Mutating a minibinder against bacterial phosphoglycerate kinase

The target was a bacterial phosphoglycerate kinase, or possibly one domain of it.

Target sequence: MGLDMYVYSTRSKKPVEEIHKVKMTNELCYWRKHPNLHGWMEELYRERGGEESFNCVYIELFEEDVVNLEKAINEEILPETRGFFFGQSDGEEKQYDLEQVAKMKVQLSKGRRLFYTSWW

Starting minibinder: VSLWLVGYYNRLARHGQGYSRAERKEMLERALRDYRQIAERYRGRPLAERTHAQILASLAEVN

A model of the two together, with the target as the first chain:
């Protein structure tokens, strides 16, 4: 049990409510128990009007979102985030996180859509 | 219909790749119709007012 975090890449045109019906064959990124990144994603979800528990929820990441995430990682300002199943961000994730962002940018340049989801 | 979903159609129309102008306009018209169904429920909430303004701005740009 614990926080698993994913970014998927897809060519599907389905809206986010139906994206769980898309066969997820293009796992692009994976993290386990990186709550400060998860918290950044949750802030995005909440700012967009999300009111449900942020568990098993998909949010789409557009180009501006990826640019802003990269900036937050580079500036080391991911929000300090806690949760019973989340573990801790250990402060050594930056290089790995930037490598995942680079993969996200490549997929967007190919016209693919990106979705963040998690479960815990 | 939720405010998140209304805002999502606007974000998809503005930033999504691979949609025609007609498809983007349809998403925005859907977003506006859906917003109007929930507008009274969210009267006075800043996030809802911002969402409404964003939809209208997006419609002006697509037309």

All structures and binding changes here came from a computational model judging predicted interfaces, and none was measured.

The first mutant changed H to V at position 15, in the binder's first helix, and gave a predicted loss. H15 had rested against the target's F62, and with valine the model could not place the binder reliably. The shorter side chain may have covered F62 less well in this setting. The starting design remained the parent.

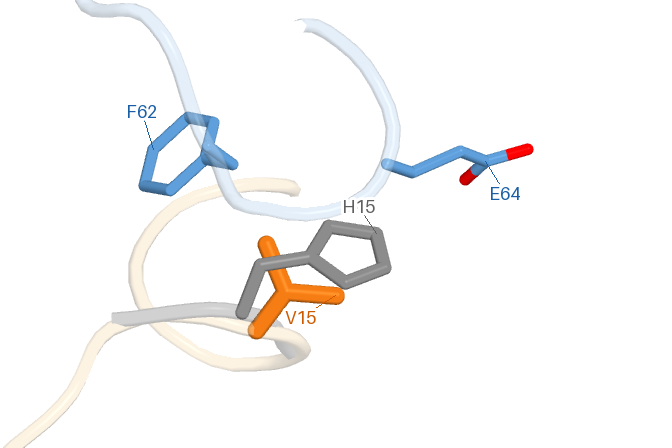
H to V at position 15 near the target's F62 and E64, with the old side chain in gray, the new one in orange and target residues in blue. Dashes in these pictures mark polar contacts in a single prediction; some don't hold up in repeat predictions, and the text doesn't count them.

Y to R at position 8, in the same helix, caused a large predicted loss. The tyrosine had lain against the target's P15, V16 and E60, hydrogen bonding to the V16 backbone and to E60 and R113. The mutant had no dependable pose. Arginine could in principle pair with E60, but it probably could not replace the ring's fit and would bring positive charge close to R113.

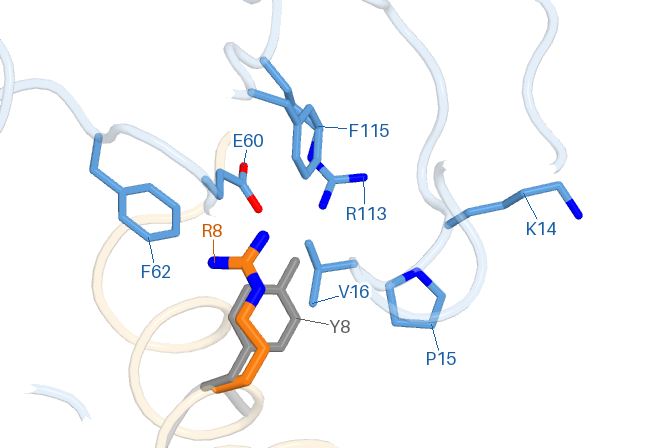
Y to R at position 8, laid onto the parent's pose, with the target's P15, V16, E60 and R113.

Predicted affinity also decreased sharply with L to M at position 12. This first-helix leucine had made a nonpolar contact with the target's F62, and the methionine mutant's placement was uncertain. Both residues are hydrophobic, so the difference may have been shape, methionine being unbranched and more flexible.

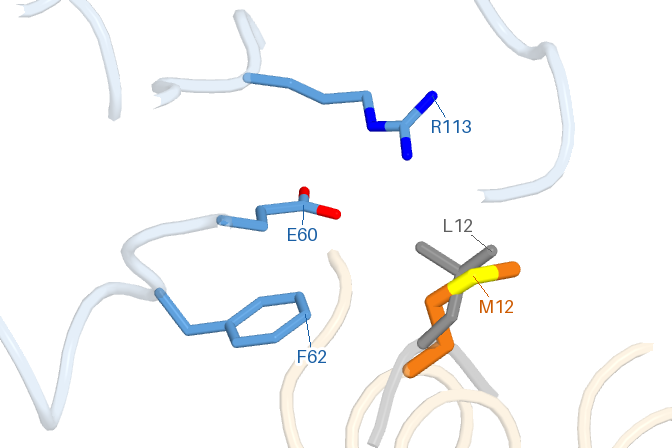
L to M at position 12 with the target's E60, F62 and R113.

In the third helix, L to D at position 47 produced a large predicted loss. The leucine had sat against the target's E47, and no convincing binding mode emerged without it. Aspartate likely removed useful nonpolar surface while putting one negative charge beside another.

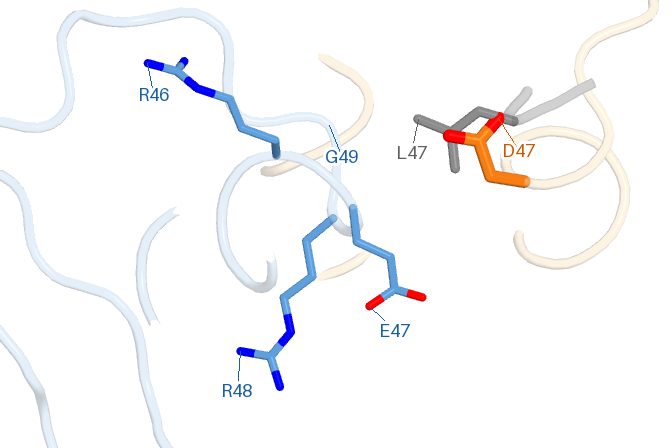
L to D at position 47 beside the target's R46, E47, R48 and G49.

G to V at position 7 gave a predicted gain. The glycine, in the first helix, had made no steady contact with the target, whereas valine reached the target's R48. Arginine has a nonpolar stem, and valine plausibly filled empty space against it. Elsewhere, the binder's R30 gained a salt bridge to the target's E17. This mutant became the parent.

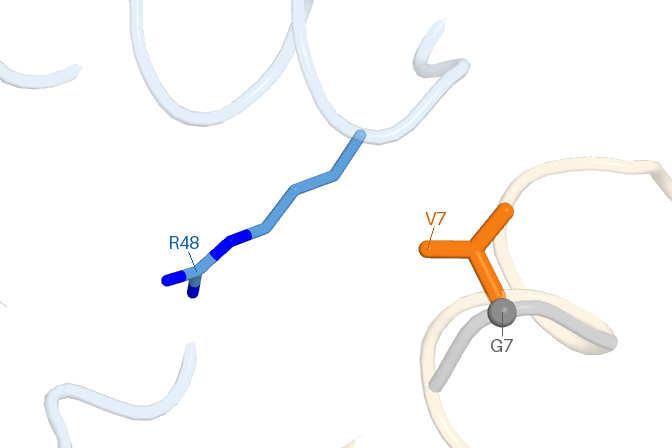
G to V at position 7 next to the target's R48.

On that parent, Y to I at position 8 led to a steep decrease in predicted affinity. The model no longer settled on a pose. Isoleucine offered a hydrophobic surface for the target's P15 and V16, but no hydroxyl for the tyrosine's hydrogen bonds. Together with the arginine result, this suggested that the site needed both a ring and a suitable polar tip.

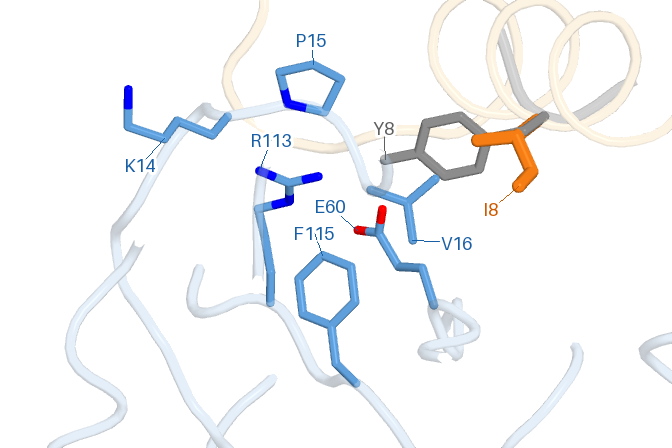
Y to I at position 8, laid onto the parent's pose, with the target's P15, V16, E60 and R113.

A large predicted loss followed L to I at position 12. Leucine's contact with the target's F62 gave way to an uncertain complex, although the two side chains are isomers. Isoleucine branches closer to the backbone and suits helices somewhat less well. As with methionine, being hydrophobic and similar in size was apparently not enough.

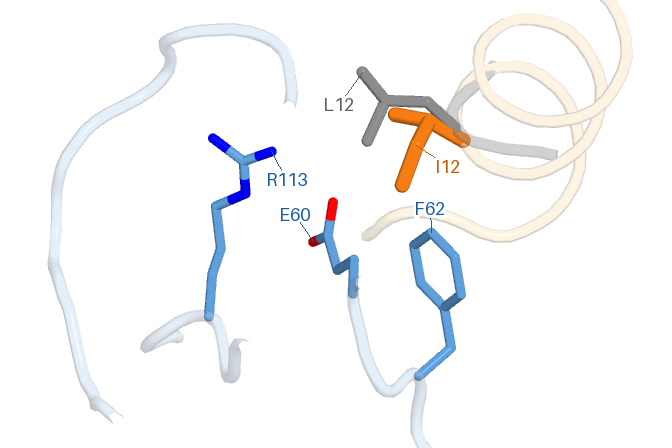
L to I at position 12, laid onto the parent's pose, with the target's E60, F62 and R113.

E to K at position 23, in the second helix, lowered predicted affinity substantially. The glutamate had formed a salt bridge with the target's K13, and the lysine mutant could not be positioned with confidence. The likely cause was that reversing the charge turned attraction into repulsion.

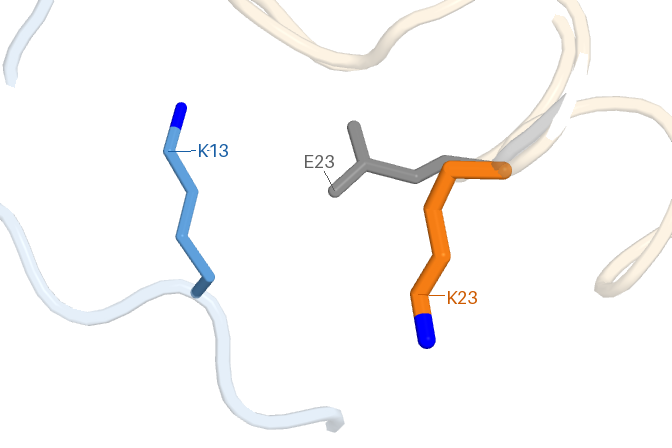
E to K at position 23 with the target's K13.

Also in the second helix, Y to R at position 42 resulted in a predicted loss. In the parent, the tyrosine hydrogen bonded to the target's E51, and arginine replaced that bond with a salt bridge to the same residue. The contacts alone did not explain the loss. One possibility is that the new charge pair repaid too little of the cost of shedding water and restraining a flexible side chain.

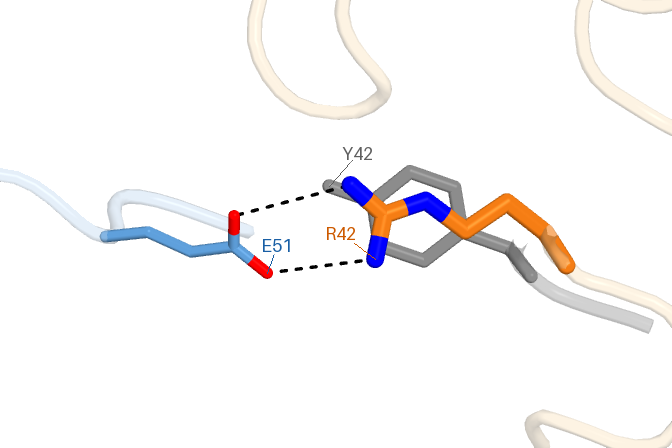
Y to R at position 42 with the target's E51.

Predicted affinity decreased with L to A at position 5. This leucine, near the start of the first helix, had leaned on the target's E17, and the alanine mutant's pose was doubtful. Alanine favors helices, so the problem was more likely its short reach toward the nonpolar part of the glutamate.

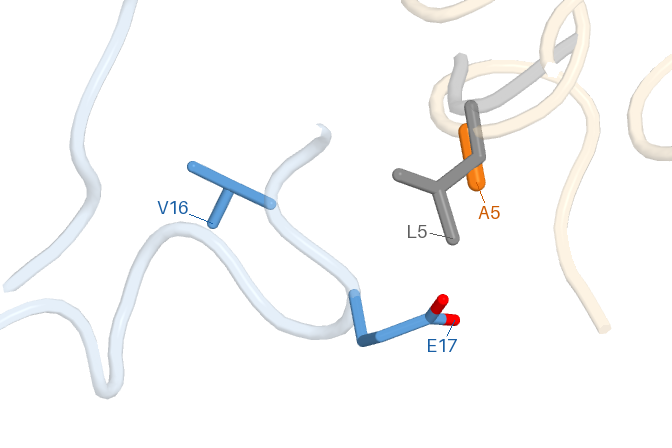
L to A at position 5 near the target's V16 and E17.

Y to T at position 19, in the loop after the first helix, brought a large predicted loss. The tyrosine had lain along the target's K13 and hydrogen bonded to both the K13 backbone and R113. With threonine, the model found no reliable arrangement. Threonine has a hydroxyl too, but was probably too short to span these partners.

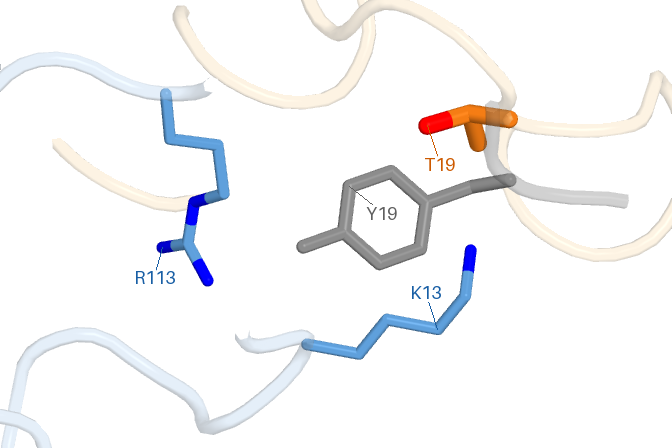
Y to T at position 19 with the target's K13 and R113.

The next mutant combined Y to H at position 8 with Y to F at position 9, and predicted affinity fell steeply. Y8 had held its network around the target's V16, E60 and R113, while the binder's Y9 touched the target's P15 and E17 and hydrogen bonded to E17. The mutant's pose was unresolved. Histidine shortened one ring's reach and phenylalanine removed the other's hydroxyl. The earlier results made position 8 a suspect, but the effects could not be separated.

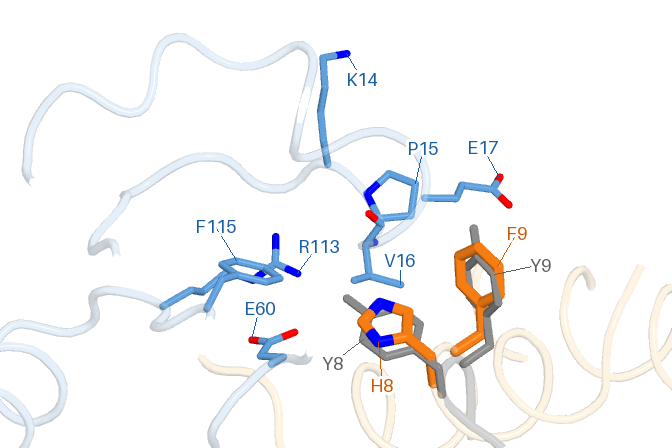
Y to H at position 8 and Y to F at position 9, with the target's P15, V16, E17, E60 and R113.

R to L at position 11 together with H to V at position 15 yielded a predicted gain. The binder's R11 had formed a salt bridge with the target's D65, but it also pressed against the target's R48, putting like charges close together. Leucine gave up the salt bridge and kept the R48 contact, while valine took over histidine's contact with the target's F62. Relief of repulsion was a plausible explanation. Still, the leucine was never tried alone, and the valine's earlier loss came on a different parent, so neither could take sole credit. Both mutations were carried into the new parent, alongside V7.

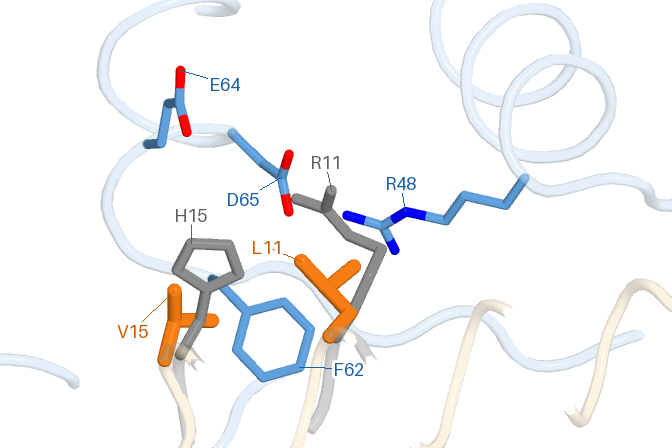
R to L at position 11 and H to V at position 15, with the target's R48, F62, E64 and D65.

Y to H at position 9 left predicted affinity essentially unchanged. Tyrosine had contacted the target's P15 and E17 and hydrogen bonded to E17, whereas histidine only grazed the pair. That hydrogen bond therefore seemed dispensable here, at least with another flat, polar ring in place. The parent kept Y9.

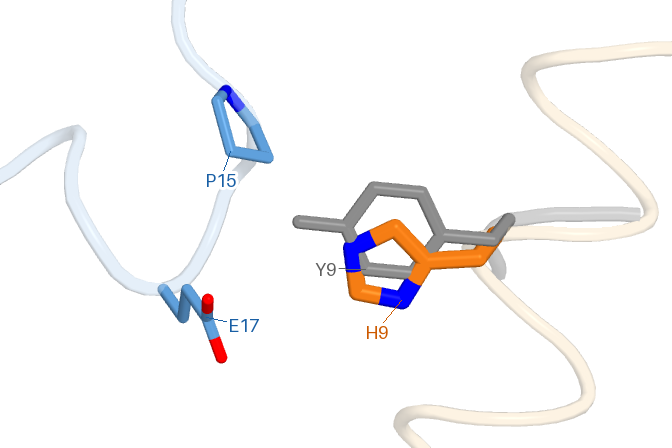
Y to H at position 9 with the target's P15 and E17.

With Y to Q at position 19 came a large predicted loss. The tyrosine's contacts with the target's K13 and R113 were replaced by a pose too uncertain to interpret. Glutamine is longer than threonine and can also hydrogen bond, so the two results together pointed to a need for tyrosine's broad, rigid ring.

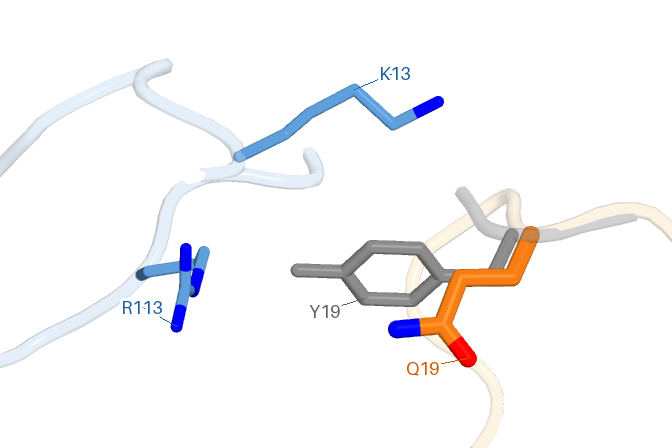
Y to Q at position 19, laid onto the parent's pose, with the target's K13 and R113.

In the same loop, Q to W at position 17 plus G to Q at position 18 decreased predicted affinity greatly. The binder's Q17 had hydrogen bonded to the backbone of the target's L108, and the backbone of the binder's G18 to the target's K13. The model could not seat the double mutant convincingly. Tryptophan may have been too bulky, or the loop may have needed a backbone shape that only glycine adopts easily.

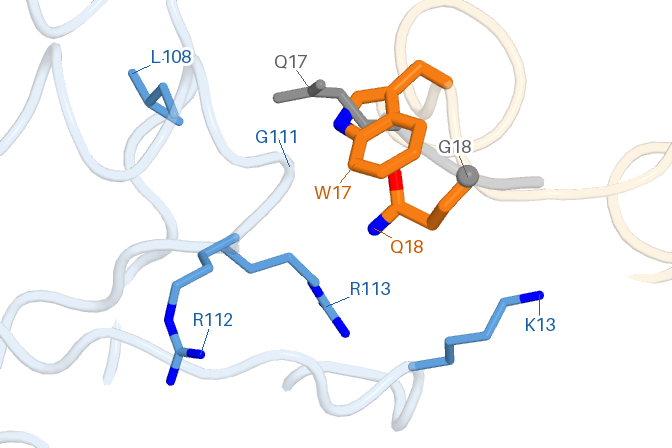
Q to W at position 17 and G to Q at position 18, with the target's K13, L108, G111 and R113.

W to Y at position 4, early in the first helix, gave a large predicted gain. Tryptophan had touched the target's V16, Y45, R48, G50 and I59. Tyrosine kept Y45, R48 and G50 and added a hydrogen bond to the backbone of the target's Y58. Elsewhere, the binder's L3 came against the target's G49 and the binder's Y42 against the target's E51, while the bond from the binder's Q17 to the target's L108 disappeared. The smaller ring and its hydroxyl may have let the binder settle more snugly. This mutant became the parent.

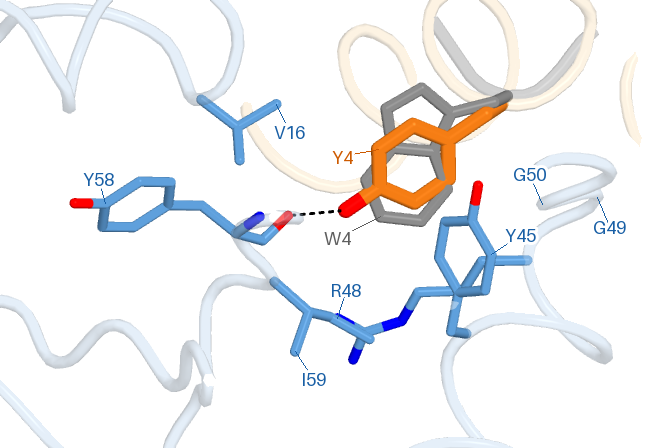
W to Y at position 4 with the target's V16, Y45, R48, G50, Y58 and I59.

Y to L at position 9 cut predicted affinity sharply. Tyrosine had covered the target's P15 and E17, with a hydrogen bond to the latter, but leucine merely brushed P15. Since histidine had been tolerated without that bond, the missing bond was unlikely to be the whole reason. A flat ring or some polarity beside E17 may have mattered, although the two mutants had different parents.

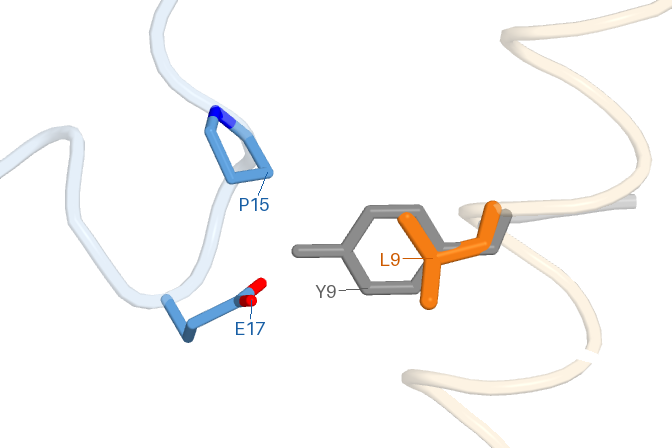
Y to L at position 9 with the target's P15 and E17.

Pairing Y to K at position 4 with L to F at position 5 produced a large predicted loss. Lysine touched the target's G49 and G50 and formed a salt bridge with E52, but lost tyrosine's contacts with Y45 and R48 and its bond to the Y58 backbone. Phenylalanine kept leucine's contact with the target's E17 and added V16. The binder's Q17 regained its bond to the target's L108, while the binder's L3 and Y42 lost their hold on the target's G49 and E51, respectively. Vacating the aromatic site at position 4 seemed the likelier cause, though neither mutation was tested alone.

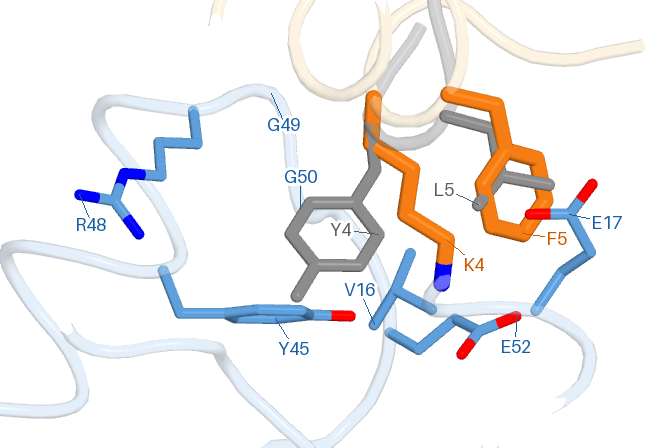
Y to K at position 4 and L to F at position 5, with the target's V16, E17, Y45, R48, G50 and E52.

The best design overall carried W to Y at position 4, G to V at position 7, R to L at position 11 and H to V at position 15. It showed a large predicted gain over the start and had a confidently modelled interface.

Final minibinder: VSLYLVVYYNLLARVGQGYSRAERKEMLERALRDYRQIAERYRGRPLAERTHAQILASLAEVN

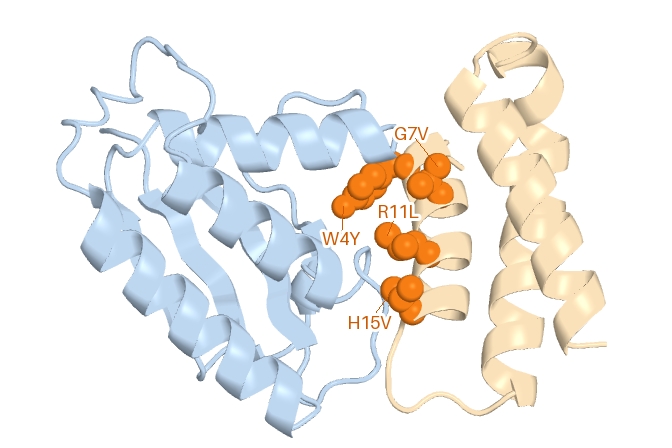
The final complex, with the target in pale blue, the binder in pale orange and side chains that differ from the start as orange spheres.

For this target, the predictions favored a first helix anchored by tyrosines. The binder's Y4 sat against the target's Y45, R48 and G50 and reached the Y58 backbone, while the binder's Y8 joined the target's P15 and V16 to E60 and R113. Position 9 accepted tyrosine or histidine beside the target's P15 and E17. Nonpolar side chains completed this face, with the binder's V7 and L11 against the target's R48, its L11, L12 and V15 around the target's F62, and its L5 against the target's E17. L11 and V15 were supported only as a pair.

Beyond that helix, the favored design kept G18, Y19 and E23 facing the target's K13, Y42 at the target's E51, and L47 against the target's R48. The binder's R30 paired with the target's E17, and its R41 and R45 with the target's E51, though those arginines were never mutated.

The predictions argued against replacing Y8 or Y19, shortening L5, putting leucine at position 9, or making even the conservative swaps tried at L12. They also disfavored placing like charges together, as with lysine at position 23 or aspartate at position 47, and trading a well-seated tyrosine for a salt bridge.